# Fitting an antibody Fv to nitrogen regulatory protein P-II

The target is nitrogen regulatory protein P-II from Bacteroidota.

Target sequence (residues unprefixed): MKLLIVTAIAECRNVVGVVFERRGIRKYSIVPISGVSLEETRQLTDNWFGGPSGVDRFESVMLFCFTEEGIADAVLSELEHFNQEEKPDFPVRGLVLPVERSI

Starting Fv (heavy chain H: and light chain L:, each numbered sequentially): VH: QVQLQESGPGLVKPSETLSLTCSVSGGYVLFGDLTWIRQPPGKGLEWVGYIDLLGKTNYNPSLKSRITISVAPSKNHFSLELTSMTAADTAVYYCARTRVTRGNAFAYWGQGTLVTVSS VL: DIVMTQSPVSLPVTPGEPASISCNSSQSLLDSKGKNYLDWYLQKPGQSPKLMIYLASNRYFGVPDRFSGSGSGTDFTLKISRVEAEDVGVYYCMQRLQPPYTFGPGTRVDIK

All structures and outcomes here are computed predictions, and none has been checked by experiment.

## Trial 1

How does the starting design respond to three CDR mutations: F to H at position H:31, L to Y at position H:54 and R to S at position H:99?

It ranks better, and this version becomes the baseline. The pose shifts. H:F31 lay against target V15, V19 and F82, whereas H:H31 keeps F82 and hydrogen-bonds to E78 and E85. H:Y54 adds a hydrogen bond to N14 and reaches V18. H:S99 trades arginine's salt bridge with E86 for a hydrogen bond, while H:R97 gains a salt bridge with E85. Histidine plausibly suits a site both aromatic and acidic, but no mutation can be credited alone.

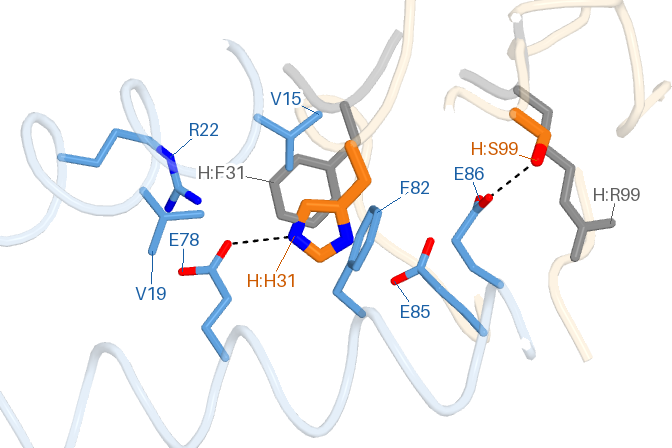
F to H at position H:31 and R to S at position H:99 near E78, F82, E85 and E86, with old side chains gray, new ones orange and target residues blue. In every panel, a dashed line is a polar contact in that particular model; the text follows the consensus of the predictions, so the two can differ.

## Trial 2

What follows from L to R at position H:30, in CDR-H1?

The mutant scores below the baseline and is dropped. Leucine rests against target R22. Arginine does too, but brings its own positive charge close, so repulsion is the likely cost.

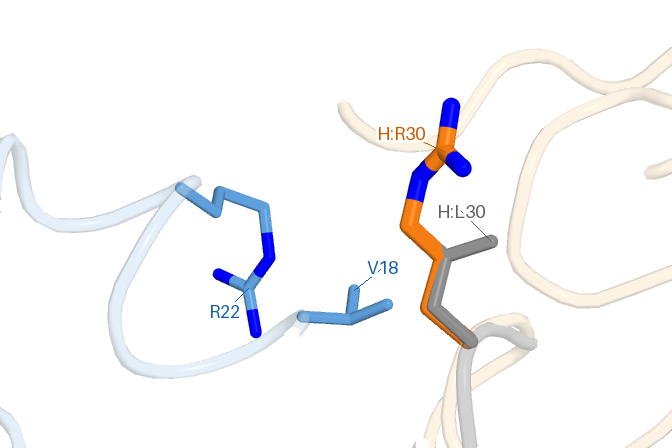
L to R at position H:30, beside target V18 and R22.

## Trial 3

How does T to H at position H:98, in CDR-H3, fare?

It is predicted to stabilize the complex and joins the baseline. Both residues only graze E86. Nearby, however, H:T101 and H:R102 gain backbone hydrogen bonds involving E86, and L:F61 meets K87. The benefit may be indirect, through the loop's shape.

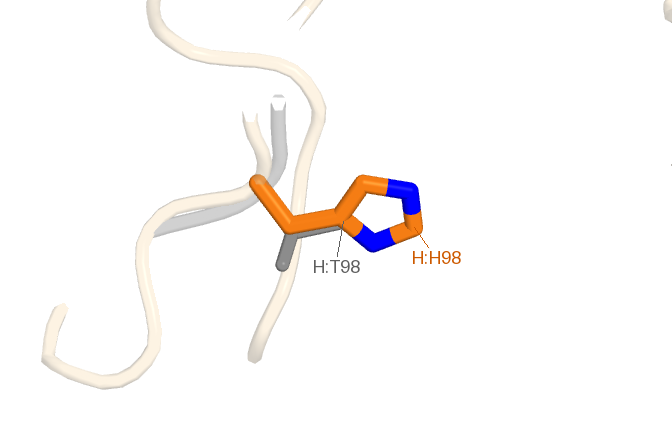
T to H at position H:98, with no target residue near enough to draw.

## Trial 4

What comes of H to Y at position H:31, Y to F at position H:54 and S to H at position H:99?

The design ranks far worse, so the baseline stands. H:Y31 still bonds to E78 but loses histidine's bond to E85. H:F54 lacks the hydroxyl that bonded to N14. H:H99 engages E86 more extensively than serine, yet H:R97 loses its salt bridge with E85 and H:T101 leaves F82. Larger rings at H:31 and H:99 may unsettle their neighbours.

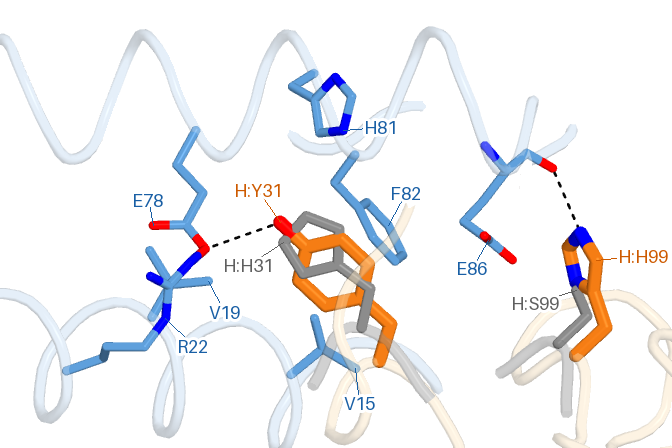
H to Y at position H:31 and S to H at position H:99, with target V15, E78, F82 and E86.

## Trial 5

Where do Y to L at position H:28, S to A at position H:99 and T to A at position H:101 leave the design?

It is predicted to bind worse and is set aside. H:L28 keeps the backbone bond to E85 and adds contact with E78. The alanines in CDR-H3 remove hydroxyls that bonded to E86, and H:A101 also gives up threonine's packing against F82 and P88. Those losses probably matter, since a buried glutamate needs polar partners.

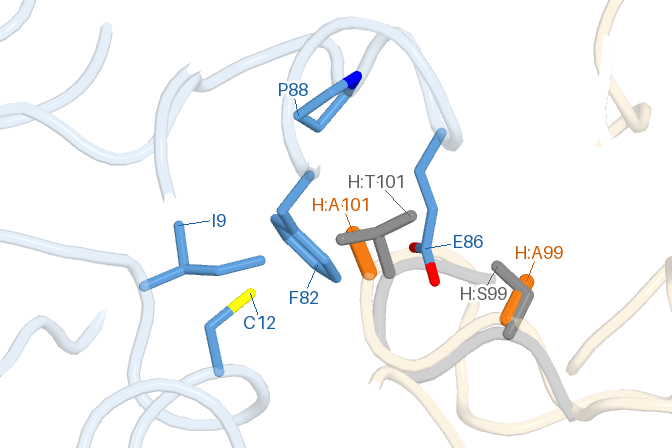
T to A at position H:101 and S to A at position H:99, near target F82, E86 and P88.

## Trial 6

How do Y to L at position H:28, Y to N at position H:54 and Y to F at position H:108 compare with the baseline?

They rank about level with it and are not kept. H:L28 touches E78, this time without the backbone bond to E85. H:N54 lets go of N14 and V18, and H:F108, lacking a hydroxyl, loses its bonds to E85 and E86. These contacts may be dispensable, or new ones, such as H:L30 against R22, may compensate.

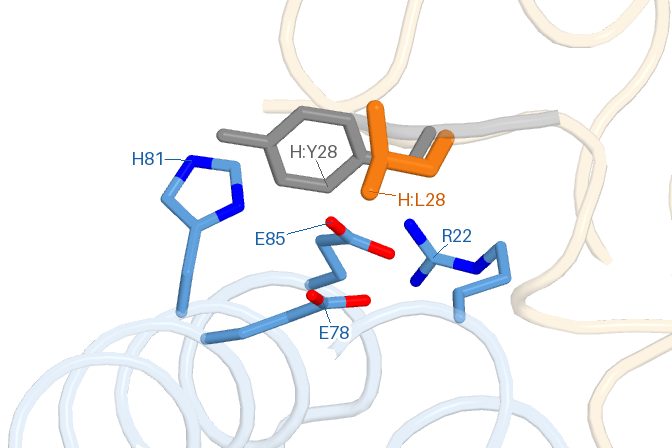
Y to L at position H:28, among target R22, E78, H81 and E85.

## Trial 7

What is the effect of H to F at position H:31, L to I at position H:53 and R to I at position H:102?

The combination scores far below the baseline and is discarded. H:F31 reaches V15 and V19 but cannot hydrogen-bond to E78 or E85. H:I53, in CDR-H2, adds V18 to leucine's contacts with N14 and V15. H:I102 loses arginine's bonds to the backbone of E86 and K87. Extra hydrophobic contact seems a poor exchange for these polar links.

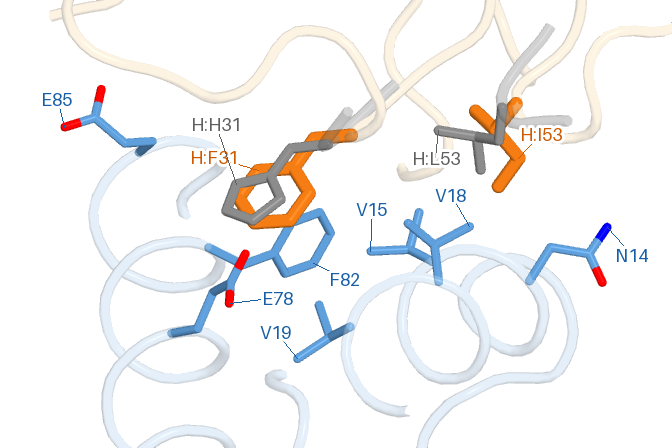
H to F at position H:31 and L to I at position H:53, with target N14, V15, V18, E78, F82 and E85.

## Trial 8

What happens with L to I at position H:53, S to R at position H:99 and R to K at position H:102?

Predicted binding is much worse, and the baseline is unchanged. H:I53 again reaches V18. H:R99 forms a salt bridge with E86, but H:Y108 loses its bonds to E85 and E86, and H:T101 leaves F82. H:K102 makes no lasting contact, suggesting that positive charge cannot substitute for arginine's hydrogen-bonding guanidinium group.

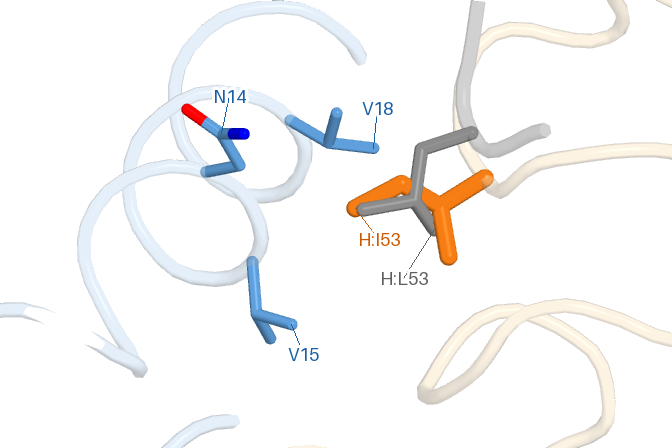
L to I at position H:53, facing target N14, V15 and V18.

## Trial 9

How does the design take H to K at position H:98?

It ranks worse, so histidine stays. Histidine only brushes E86, and lysine has no stable contact with the target. So small a change in contacts does not explain the result.

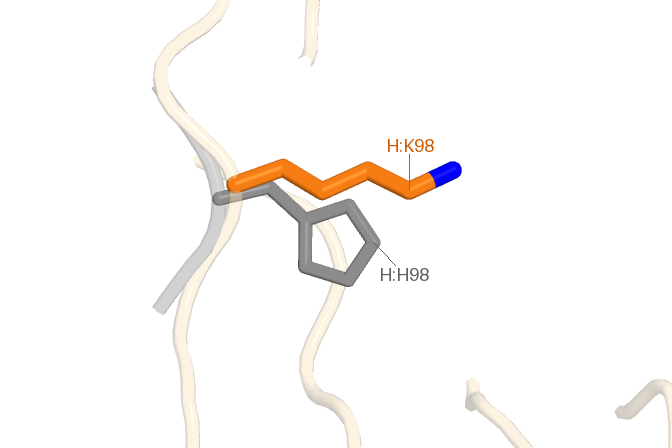
H to K at position H:98, with no target residue within drawing range.

## Trial 10

What results from L to M at position H:53, V to Y at position H:100 and F to V at position L:61?

The set is predicted to destabilize the complex and is not adopted. H:M53 extends to V18. H:Y100 keeps valine's contact with V15 but loses F82, and L:V61, in CDR-L2, no longer reaches K87. H:T101 and H:R102 also lose backbone bonds involving E86, perhaps because the bulky tyrosine displaces the loop.

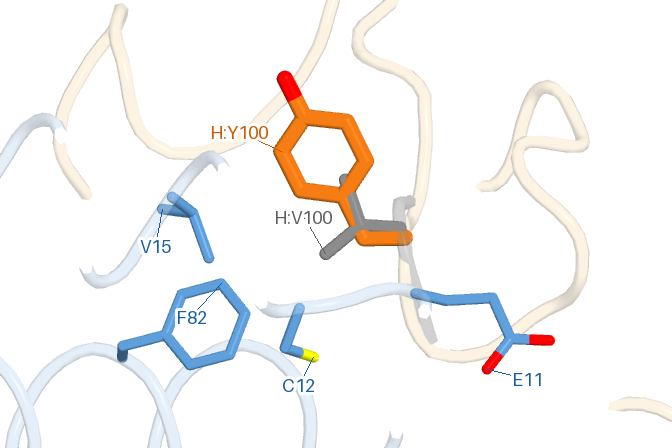
V to Y at position H:100, near target E11, C12, V15 and F82.

## Trial 11

How do H to F at position H:31, S to R at position H:99 and T to S at position H:101 work together?

They rank far worse and are left behind. The pose shifts, with H:F31 lying against V15, V18, V19 and F82 and making no bonds to the glutamates. H:R99 bonds to the backbone of K87 instead of to E86. H:S101 loses threonine's hold on F82 and E86 despite keeping a hydroxyl, possibly through the missing methyl or the altered pose.

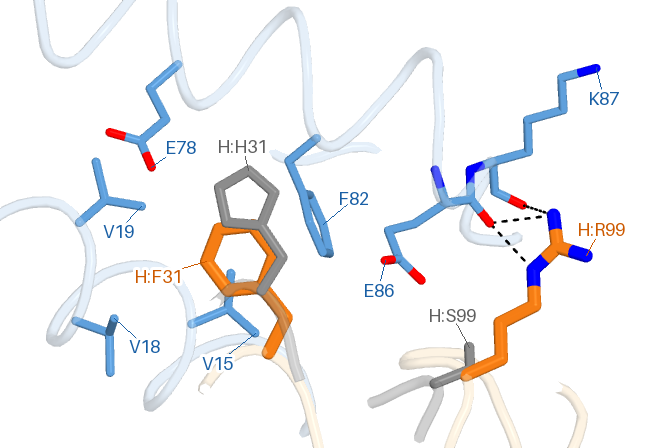
H to F at position H:31 and S to R at position H:99, with target V15, V18, V19, F82, E86 and K87.

## Trial 12

What does Y to T at position H:28, in CDR-H1, do alone?

It scores below the baseline, which keeps its tyrosine. The backbone bond to E85 disappears, and threonine only skims E78 and E85, although H:L30 gains contact with R22. Threonine's branched side chain may alter the local backbone.

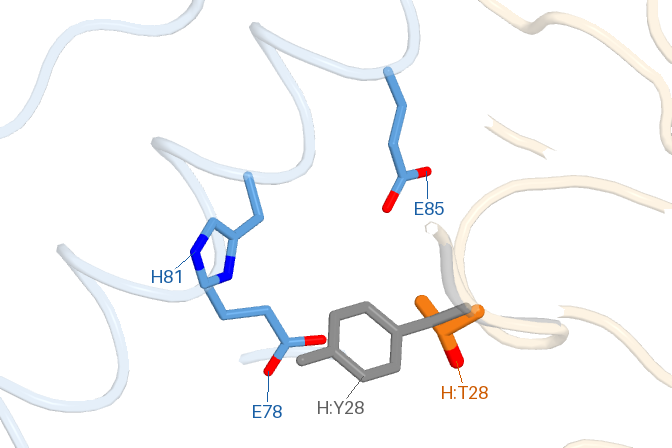
T in place of Y at position H:28, beside target E78, H81 and E85.

## Trial 13

What do Y to S at position H:28, L to I at position H:53 and S to R at position H:99 produce?

This design is predicted to bind far worse and goes no further. H:S28 preserves the backbone bond to E85, and H:I53 adds V18. H:R99 pairs with E86, but both H:V100 and H:T101 lose F82. Crowding by arginine is a plausible cause, though isoleucine also recurs in large declines and neither is tested alone.

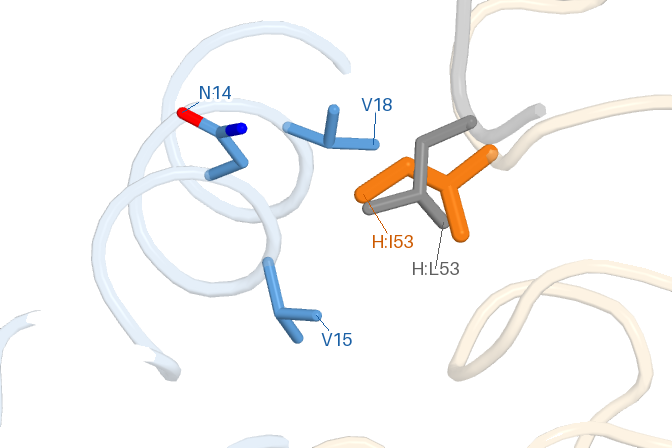
L to I at position H:53, alongside target N14, V15 and V18.

## Trial 14

What is the outcome of Y to D at position H:28, Y to E at position H:54 and V to P at position H:100?

The design ranks better and becomes the baseline. H:D28 gives up the backbone bond to E85 and forms a salt bridge with R22, despite the like charge of nearby E78. H:E54 leaves N14 and V18, suggesting again that those contacts are optional. H:P100 loses V15 but keeps F82 and may stiffen CDR-H3. Their separate contributions are unknown.

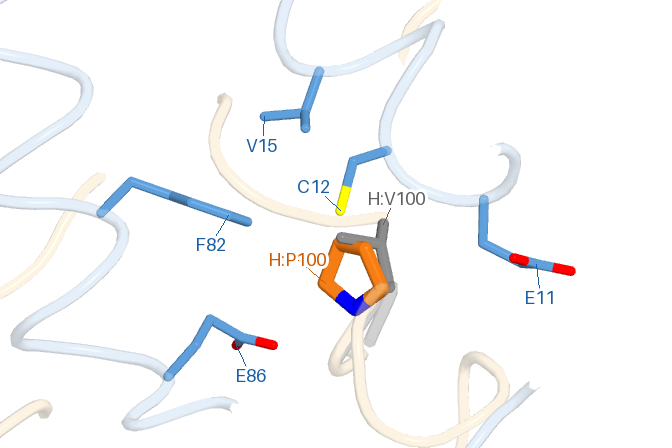
V to P at position H:100, near target V15, F82 and E86.

## Trial 15

How does the complex respond to S to N at position H:99, Y to I at position H:108 and F to W at position L:61?

It scores far below the baseline, which is retained. Previously H:S99 and H:Y108 hydrogen-bonded to E86, and L:F61 rested against K87. The mutant's placement is too uncertain to assign new contacts, so the cause remains open.

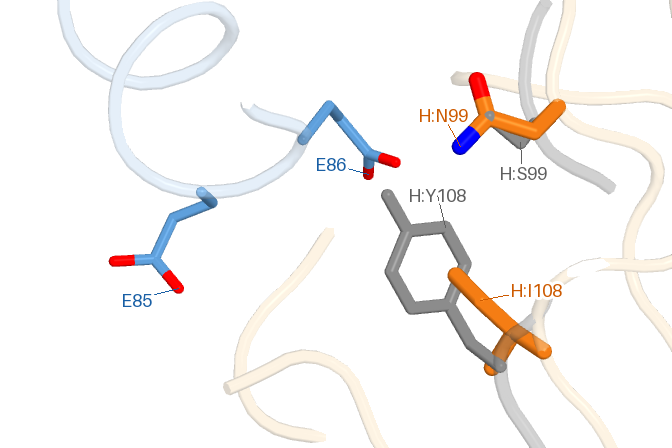
Y to I at position H:108 and S to N at position H:99, with target E85 and E86.

## What the predictions favor

The best design, from trial 14, ranks far better than the start and has a confidently predicted interface. It carries the mutations H:D28, H:H31, H:E54, H:H98, H:S99 and H:P100.

Final sequence: VH: QVQLQESGPGLVKPSETLSLTCSVSGGDVLHGDLTWIRQPPGKGLEWVGYIDLEGKTNYNPSLKSRITISVAPSKNHFSLELTSMTAADTAVYYCARHSPTRGNAFAYWGQGTLVTVSS VL: DIVMTQSPVSLPVTPGEPASISCNSSQSLLDSKGKNYLDWYLQKPGQSPKLMIYLASNRYFGVPDRFSGSGSGTDFTLKISRVEAEDVGVYYCMQRLQPPYTFGPGTRVDIK

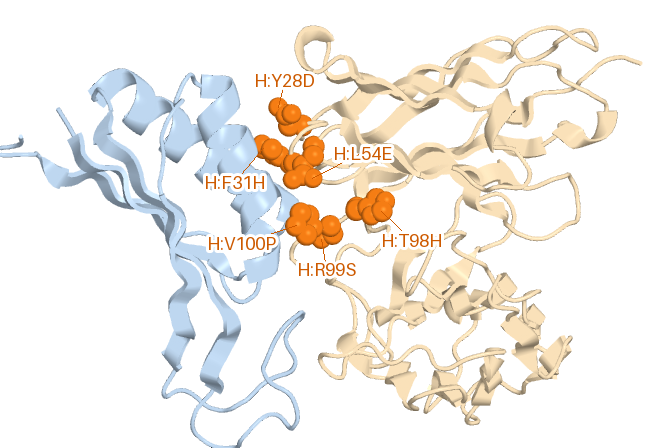
The final complex, with the target pale blue, the binder pale orange and side chains that differ from the start as orange spheres.

The predictions favor polar partners for target E78, E85 and E86, combined with compact packing around F82. Histidine at H:31 provides both, as does threonine at H:101, while proline at H:100 adds packing. E86 is surrounded by H:R97 and the hydroxyls of H:S99, H:T101 and H:Y108. Arginine at H:102 holds the neighbouring backbone, and histidine at H:98 seems to help indirectly.

At the edges, R22 suits aspartate at H:28 and leucine at H:30. Leucine at H:53 covers N14 and V15, L:F61 meets K87, and H:54 need not touch the target. L:K33 and L:K35 form salt bridges with E59 and E11, though neither was varied.

Single mutations argue against arginine at H:30, lysine at H:98 and threonine at H:28. Combined mutations, which are less decisive, argue against phenylalanine or tyrosine at H:31, anything larger than serine at H:99, isoleucine at H:53, and replacing H:T101 or H:R102.